The starting design was a 90-residue minibinder that laid four strands and their adjoining loops against a largely strand-built face of the S-protein homolog from Erythranthe guttata.

Target sequence: MASTHMNNFFYIFVIFFYLVHMIEATSFLRKHHIHIYNELPTNSASLFVYCASKDDVVANQRLNSGEQVSWSFRSNWIGTTLYFCRFRWGSKRCSFDVFRSNWLVTYGIENYLVREDGFYHKDGGDIYGVCYWS

Starting binder sequence: MPTRTLTDDEIDRLRETADELFDPSNENVDESVGPYDVFRQAGDDIITLIRRRPDGGNDPTTRVDLDDVRAADDPAAYLAERLAALDARA

Folding the sequences together gives this model.
């Protein structure tokens, strides 16, 4: 009776240890940062920024020239994380995904820049347009 | 602030907007209806409803399911009611 009870506690601790270890491992998969920089000229009208995932709104604000908004998250190992942003500058609009975990390439830092003709993604020295105003 | 009543022109715009929301195209929907915006990211089933603030403060928003709009007896009236409710938060 006591020996069998002690063996059951051992198995419970081993299972619990593996569960805790798995939870910790998924918590450290990859951390990502999204930055949106307003590079519009000084005294431009404010940029309206709305960014969300399916579950959370992470940005809902006006952003003045020279300012930024950012947030961070961890990508799950299943690859279901998605953030999109909707932008408005006066009558001009852009919206696009700023992160999807199933993209062929993702970075620890994703930088987006707004300029007079639209949005650009910047990765170190590489820069390309992602949305031109509509 | 009291909830405003949407105009007939705004309701007509919401009918057109509802048709756009139901189109299975991959393009984003982003329409202005009076002081409101109606936004859906392409491929998403969540619609973001926005009341623009003229004073530069944060715009009140709410999110509704596309399926609920589609299931409504009058999708434009459903959207209008949810948009007008944002006025109390503006």

On one side of the site, binder Asp30 and Asp37 paired with target arginines, and binder Phe39 and Gln41 rested against target Phe84. On the other, binder Thr48 and Thr61 met target Tyr50, while binder Asp59 lay against target Phe48. All structures and binding effects described here were computed, and none was tested by experiment.

The first trial, Asp37Gly, removed a side chain on the binder's second strand that lay against target Arg86 and formed a salt bridge with it. The variant ranked worse than the start, which stayed as the template, the best design so far. No reliable bound arrangement emerged. Losing the charge pair probably contributed, and glycine may also have loosened the strand.

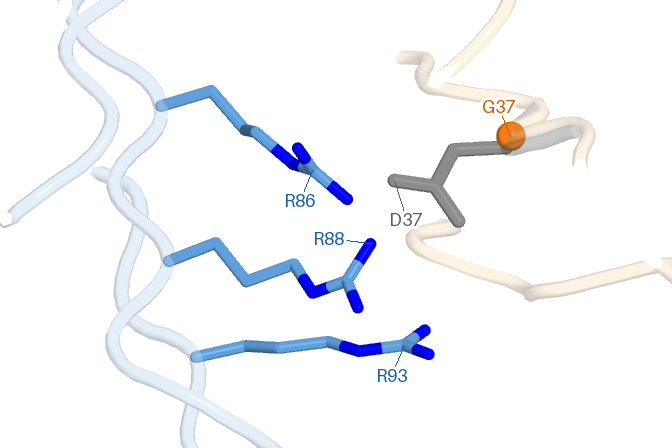
Asp37Gly overlaid on the template's pose, with the old side chain in gray, the new residue in orange and target Arg86, Arg88 and Arg93 in blue. In every panel, a dashed line is a polar contact in that particular model; the text follows the consensus of the predictions, so the two can differ.

Arg52Lys changed a binder loop residue that leaned on target Arg88 despite their shared positive charge. The mutation was computed to be unfavorable, and the binder's placement became uncertain. Lysine kept the potential repulsion while perhaps giving up the stacking that two arginines can manage.

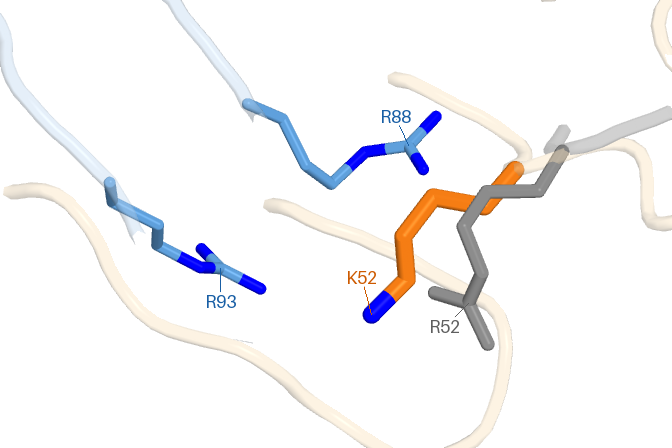
Arg52Lys beside target Arg88 and Arg93.

On the binder's first strand, Asp30Gln replaced the acid that bridged target Arg86 and Arg93. It was predicted to impair binding severely. The complex could not be modeled with confidence, but a neutral amide would plausibly be a poor substitute for a negative charge between two arginines.

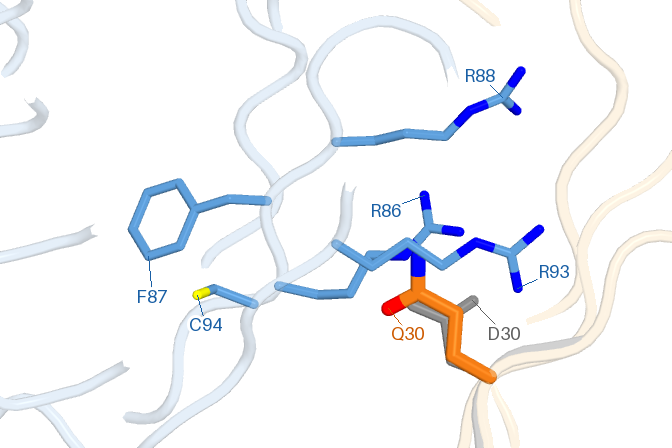
Asp30Gln on the template's pose, near target Arg86, Arg88 and Arg93.

Phe39Val put a small branched side chain on the second strand, where the binder's ring had contacted target Phe84, Arg86 and Ser95. This trial ranked far worse and gave no dependable pose. Valine was probably too short to cover the same surface.

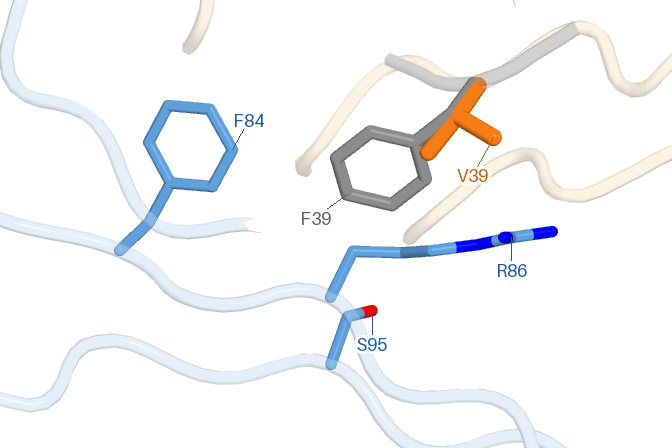
Phe39Val on the template's pose, with target Phe84, Arg86 and Ser95.

Phe39Tyr added a hydroxyl to that same ring amid target Phe84, Arg86 and Ser95. The computed effect was strongly unfavorable, again without a well-defined complex. The site may have lacked either room or a hydrogen-bond partner for the polar tip.

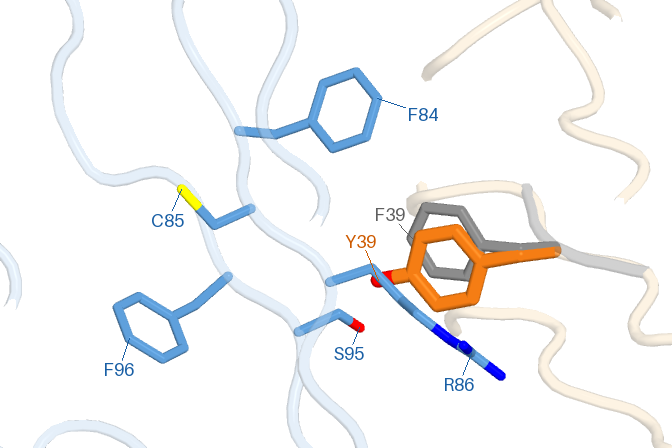
Phe39Tyr on the template's pose, among target Phe84, Arg86, Ser95 and Phe96.

Arg52Thr exchanged the binder arginine lying against target Arg88 for a short, neutral residue. It ranked far worse, and its position on the target was unresolved. Removing the like charge was evidently not enough to help; threonine's branching close to the backbone may have suited this loop poorly.

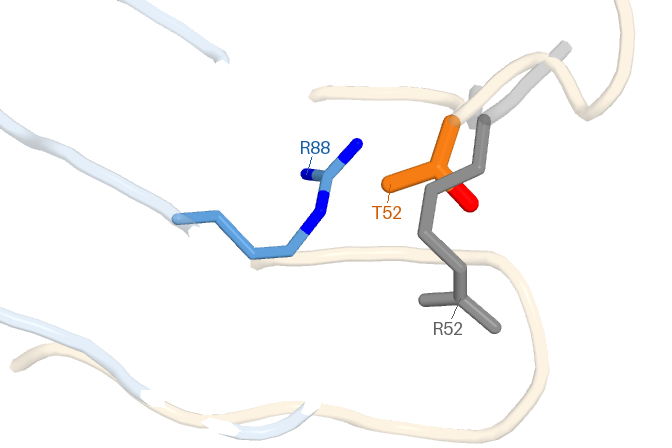
Arg52Thr next to target Arg88.

Asn28Leu placed a hydrophobic side chain at a binder loop position that had hydrogen-bonded to target Ser95, including its backbone. Predicted binding was essentially unchanged, and the template was kept. Leucine only grazed that serine, suggesting that the hydrogen bonds had offered little net benefit.

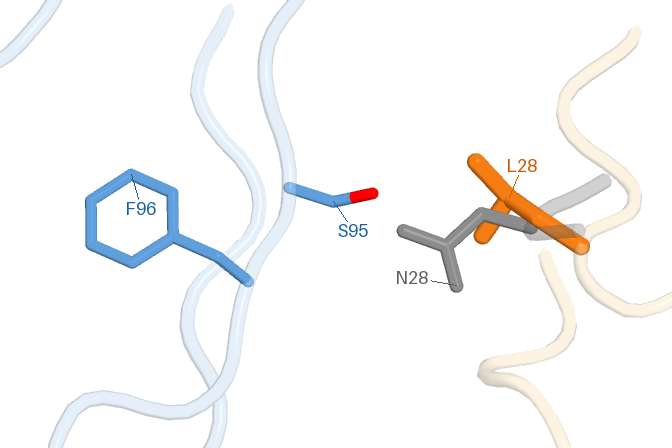
Asn28Leu with target Ser95 and Phe96.

On the third strand, Thr48Val swapped a hydroxyl for a methyl group where the binder met target Tyr50. The mutation was predicted to improve binding greatly, and this variant became the template. Valine kept the tyrosine contact, and binder Ser32 gained a hydrogen bond to target Arg88. A nonpolar group of nearly the same shape probably fitted the ring without the cost of burying a hydroxyl.

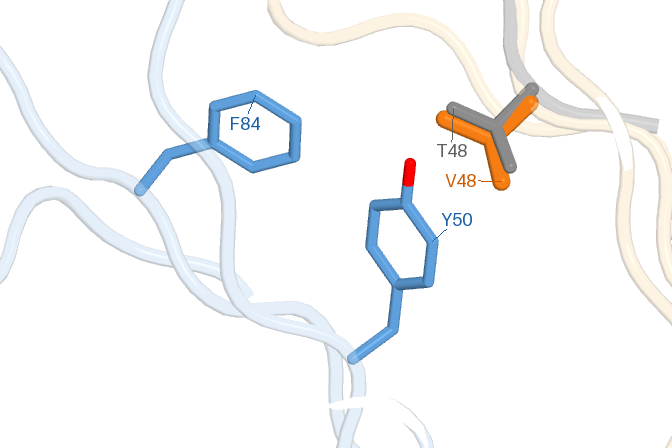
Thr48Val with target Tyr50 and Phe84.

Asp59Asn neutralized a binder loop residue that touched target Phe48 and formed a salt bridge with target Arg62. It ranked far worse than the new template. Asparagine stayed against the ring and made a backbone hydrogen bond to target Asn60, but the salt bridge disappeared, which was likely the main cost. Binder Asp30 also lost its bridge to target Arg93, and binder Arg52 its packing against target Arg88.

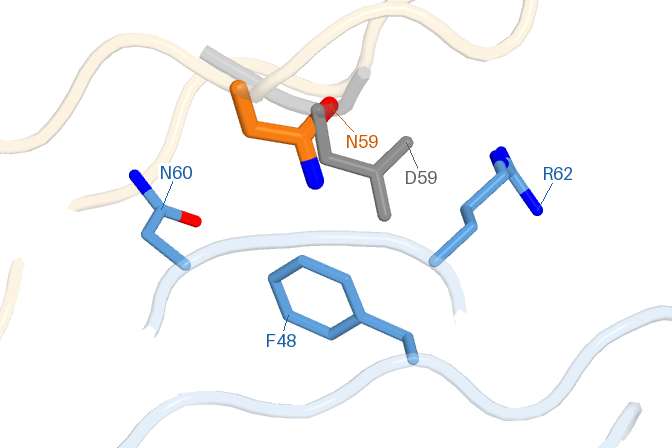
Asp59Asn among target Phe48, Asn60 and Arg62.

Arg63Trp altered a fourth-strand residue that hydrogen-bonded to the backbone of target Ser53 and Lys54 and lay against target Val57. It was computed to be highly unfavorable, with no trustworthy placement of the binder. A rigid, bulky indole probably could not reproduce arginine's reach toward the backbone of that target loop.

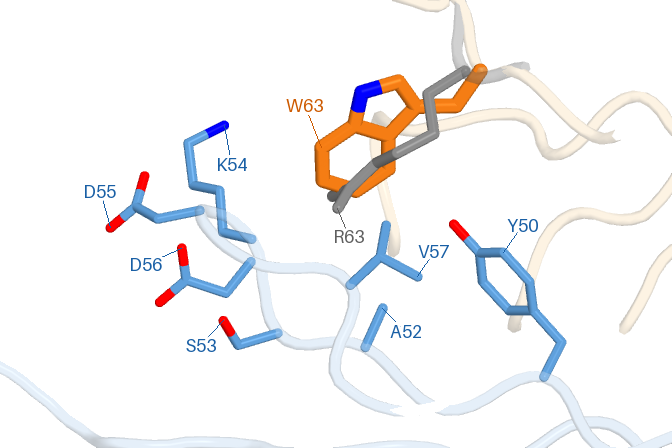
Arg63Trp on the template's pose, near target Tyr50, Ser53, Lys54 and Val57.

Asp37Gln introduced a longer, neutral side chain where the template's aspartate now paired with both target Arg86 and Arg88. Predicted binding fell sharply, and no clear binding mode remained. As with glycine, the missing negative charge was a plausible cause.

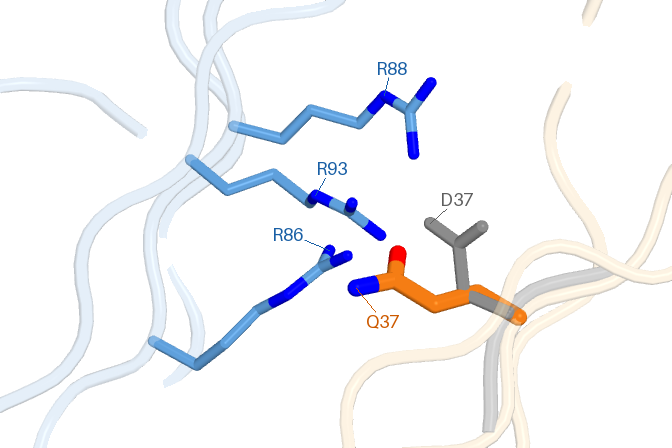
Asp37Gln on the template's pose, facing target Arg86, Arg88 and Arg93.

Ile50Val trimmed one carbon from a third-strand residue resting on target Phe48. The variant ranked far worse. Valine no longer reached the ring and only brushed target Arg86, while binder Ser32 lost its bond to target Arg88. New salt bridges, from binder Asp37 to target Arg93 and binder Asp59 to target Arg88, apparently could not make up for the lost hydrophobic fit.

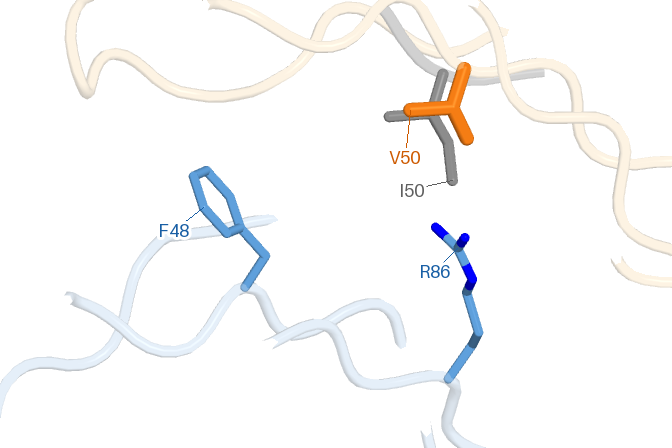
Ile50Val with target Phe48 and Arg86.

Asp45Pro replaced the binder loop acid that paired with target Lys54. It was predicted to impair binding. Proline made no lasting target contact, and the surrounding polar network shifted, with binder Asp30 and Ser32 losing hydrogen bonds and binder Arg52 approaching the like charge of target Arg93. Either the missing salt bridge or proline's constraint on the backbone could have been responsible.

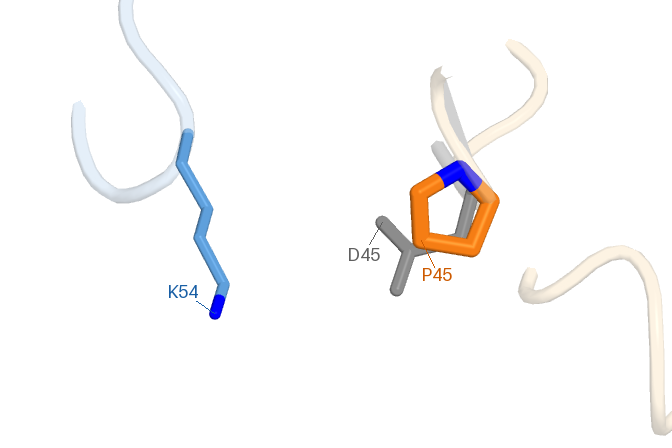
Asp45Pro near target Lys54.

In the same binder loop, Asp44Leu changed a residue that only skimmed target Phe84. This trial ranked better, and the mutation joined Thr48Val in the template. Leucine settled against the phenylalanine, and binder Thr61 gained contact with target Phe48. The likely benefit was a nonpolar partner for an aromatic surface to which aspartate had offered little.

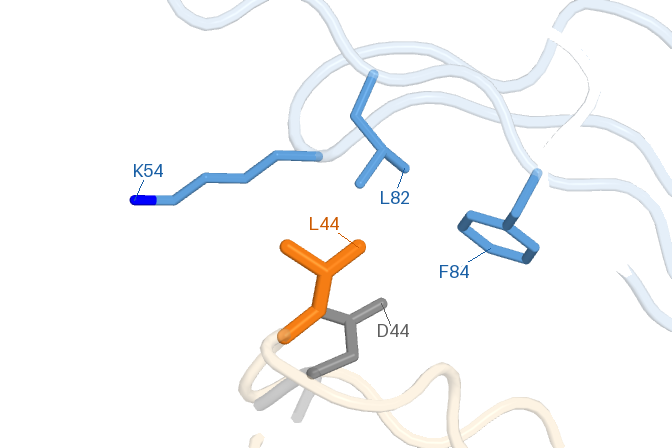
Asp44Leu with target Lys54, Leu82 and Phe84.

Phe39Ile substituted an aliphatic side chain for the binder ring spanning target Phe84, Arg86 and Ser95. The computed result was very unfavorable. Isoleucine retained only the arginine contact; binder Ile50 and Asp59 also came away from target Phe48, and binder Asn28 lost its bond to target Ser95. Together with valine and tyrosine, this suggested a need for a flat ring without a polar tip.

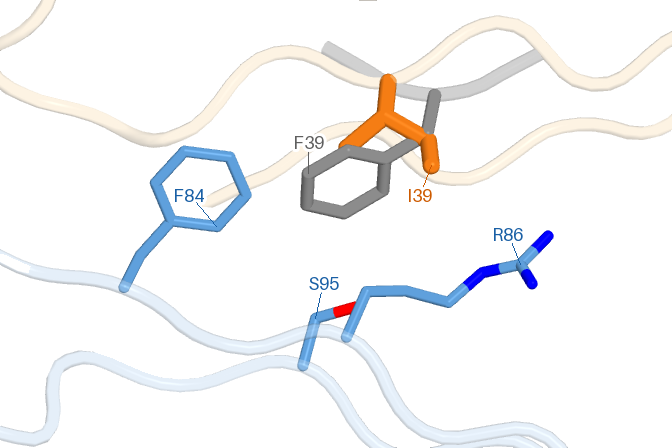
Phe39Ile alongside target Phe84, Arg86 and Ser95.

Gly56Glu added an acidic side chain at a binder loop position in glancing contact with target Ser46 and Arg62. It ranked worse. Glutamate found no stable partner, despite the nearby arginine. The contacts did not clearly explain the decline, though the loop may have relied on glycine's flexibility.

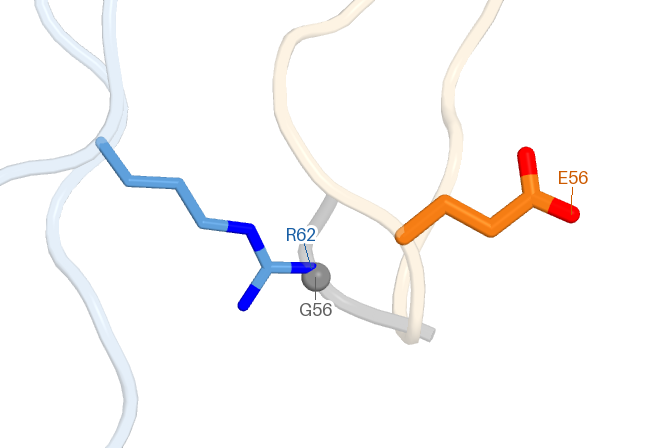
Gly56Glu near target Arg62, with the template overlaid on the variant's pose.

Asp37Asn kept the size but removed the charge of the binder residue bridging target Arg86 and Arg88. It was predicted to impair binding greatly. Asparagine still lay against target Arg86, but the salt bridges were gone, as were the contacts of binder Ser32 with target Arg88 and binder Ile50 with target Phe48. So close a match in shape pointed to charge as the important property.

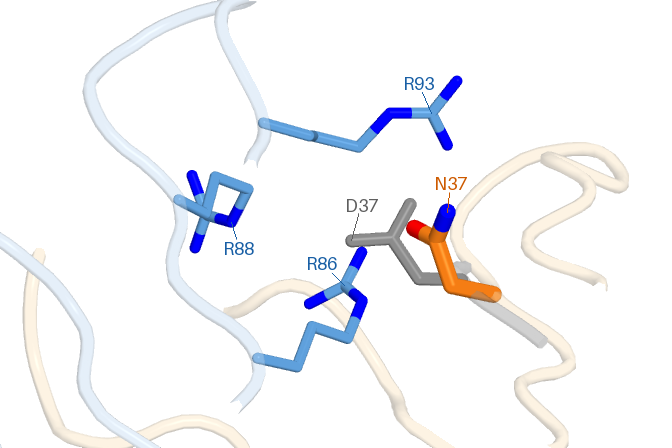
Asp37Asn facing target Arg86, Arg88 and Arg93.

Ile46Ala shortened a third-strand residue that made only marginal contact with target Ser53. The variant ranked far worse. Alanine had no persistent target contact, binder Arg63 no longer rested on target Val57, and binder Ser32 lost its bond to target Arg88. The isoleucine's direct contact seemed too slight to explain this, so it may have supported neighboring parts of the binder.

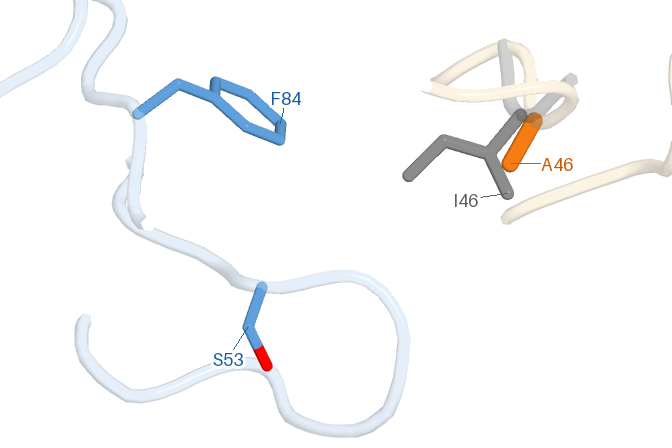
Ile46Ala with target Ser53 and Phe84.

Arg52Asn put a small amide in place of the binder arginine that leaned on target Arg88. The mutation was computed to be roughly neutral and was not carried forward. Asparagine lightly touched target Arg62 and Arg88, binder Asp37 gained packing against the latter, and binder Thr61 shifted from target Phe48 to Tyr50. Relief of repulsion may have balanced the lost contact. Lysine and threonine had been tried on an earlier template, which limited the comparison.

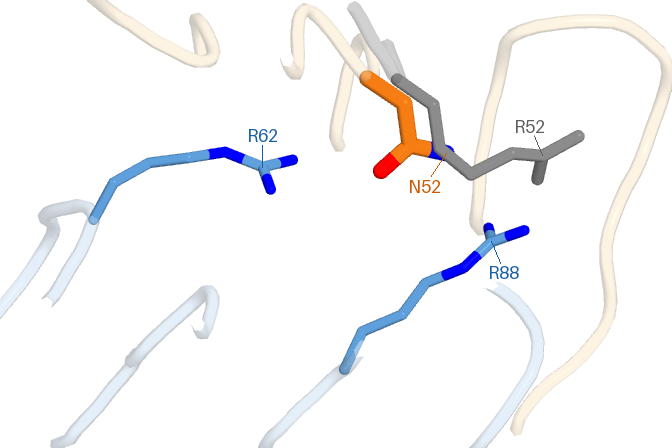
Arg52Asn near target Arg62 and Arg88.

The best design overall carried Asp44Leu and Thr48Val. It ranked far better than the start, and its interface was predicted with confidence.

Final binder sequence: MPTRTLTDDEIDRLRETADELFDPSNENVDESVGPYDVFRQAGLDIIVLIRRRPDGGNDPTTRVDLDDVRAADDPAAYLAERLAALDARA

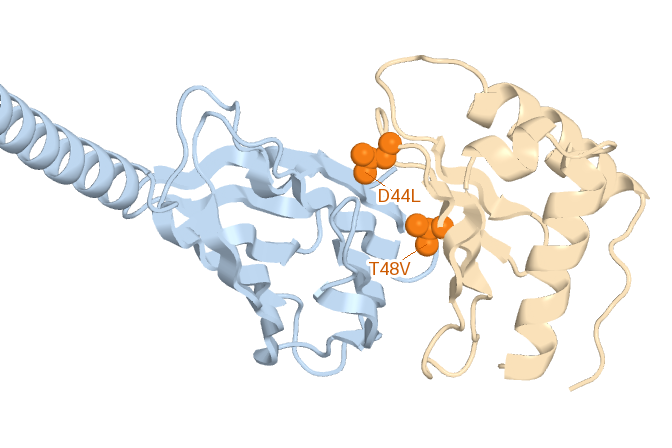
The whole final complex, with the target in pale blue, the binder in pale orange and the side chains from Asp44Leu and Thr48Val as orange spheres.

The predictions favored a binder that covered the target's aromatic residues with well-fitted nonpolar side chains: binder Val48 on target Tyr50, binder Ile50 on target Phe48, and binder Phe39 and Leu44 on target Phe84. Around these they favored acids facing the target's basic residues, with binder Asp30 and Asp37 at the cluster of target Arg86, Arg88 and Arg93, and binder Asp59 at target Arg62. Binder Arg63 supplied a long hydrogen-bond donor for the backbone of target Ser53 and Lys54. Binder Asp45, Ile46 and Gly56 were also preferred to the replacements tried, although none was a main contact in the final complex.

Binder positions 28 and 52 had some latitude, accepting leucine and asparagine respectively, though lysine and threonine at 52 were unfavorable. The changes to avoid, as modeled, were neutralizing the arginine-facing acids even with similar amides, shortening binder Ile46 or Ile50, putting a bulky ring in place of binder Arg63, and exchanging binder Phe39 for a branched side chain or a hydroxyl-bearing ring.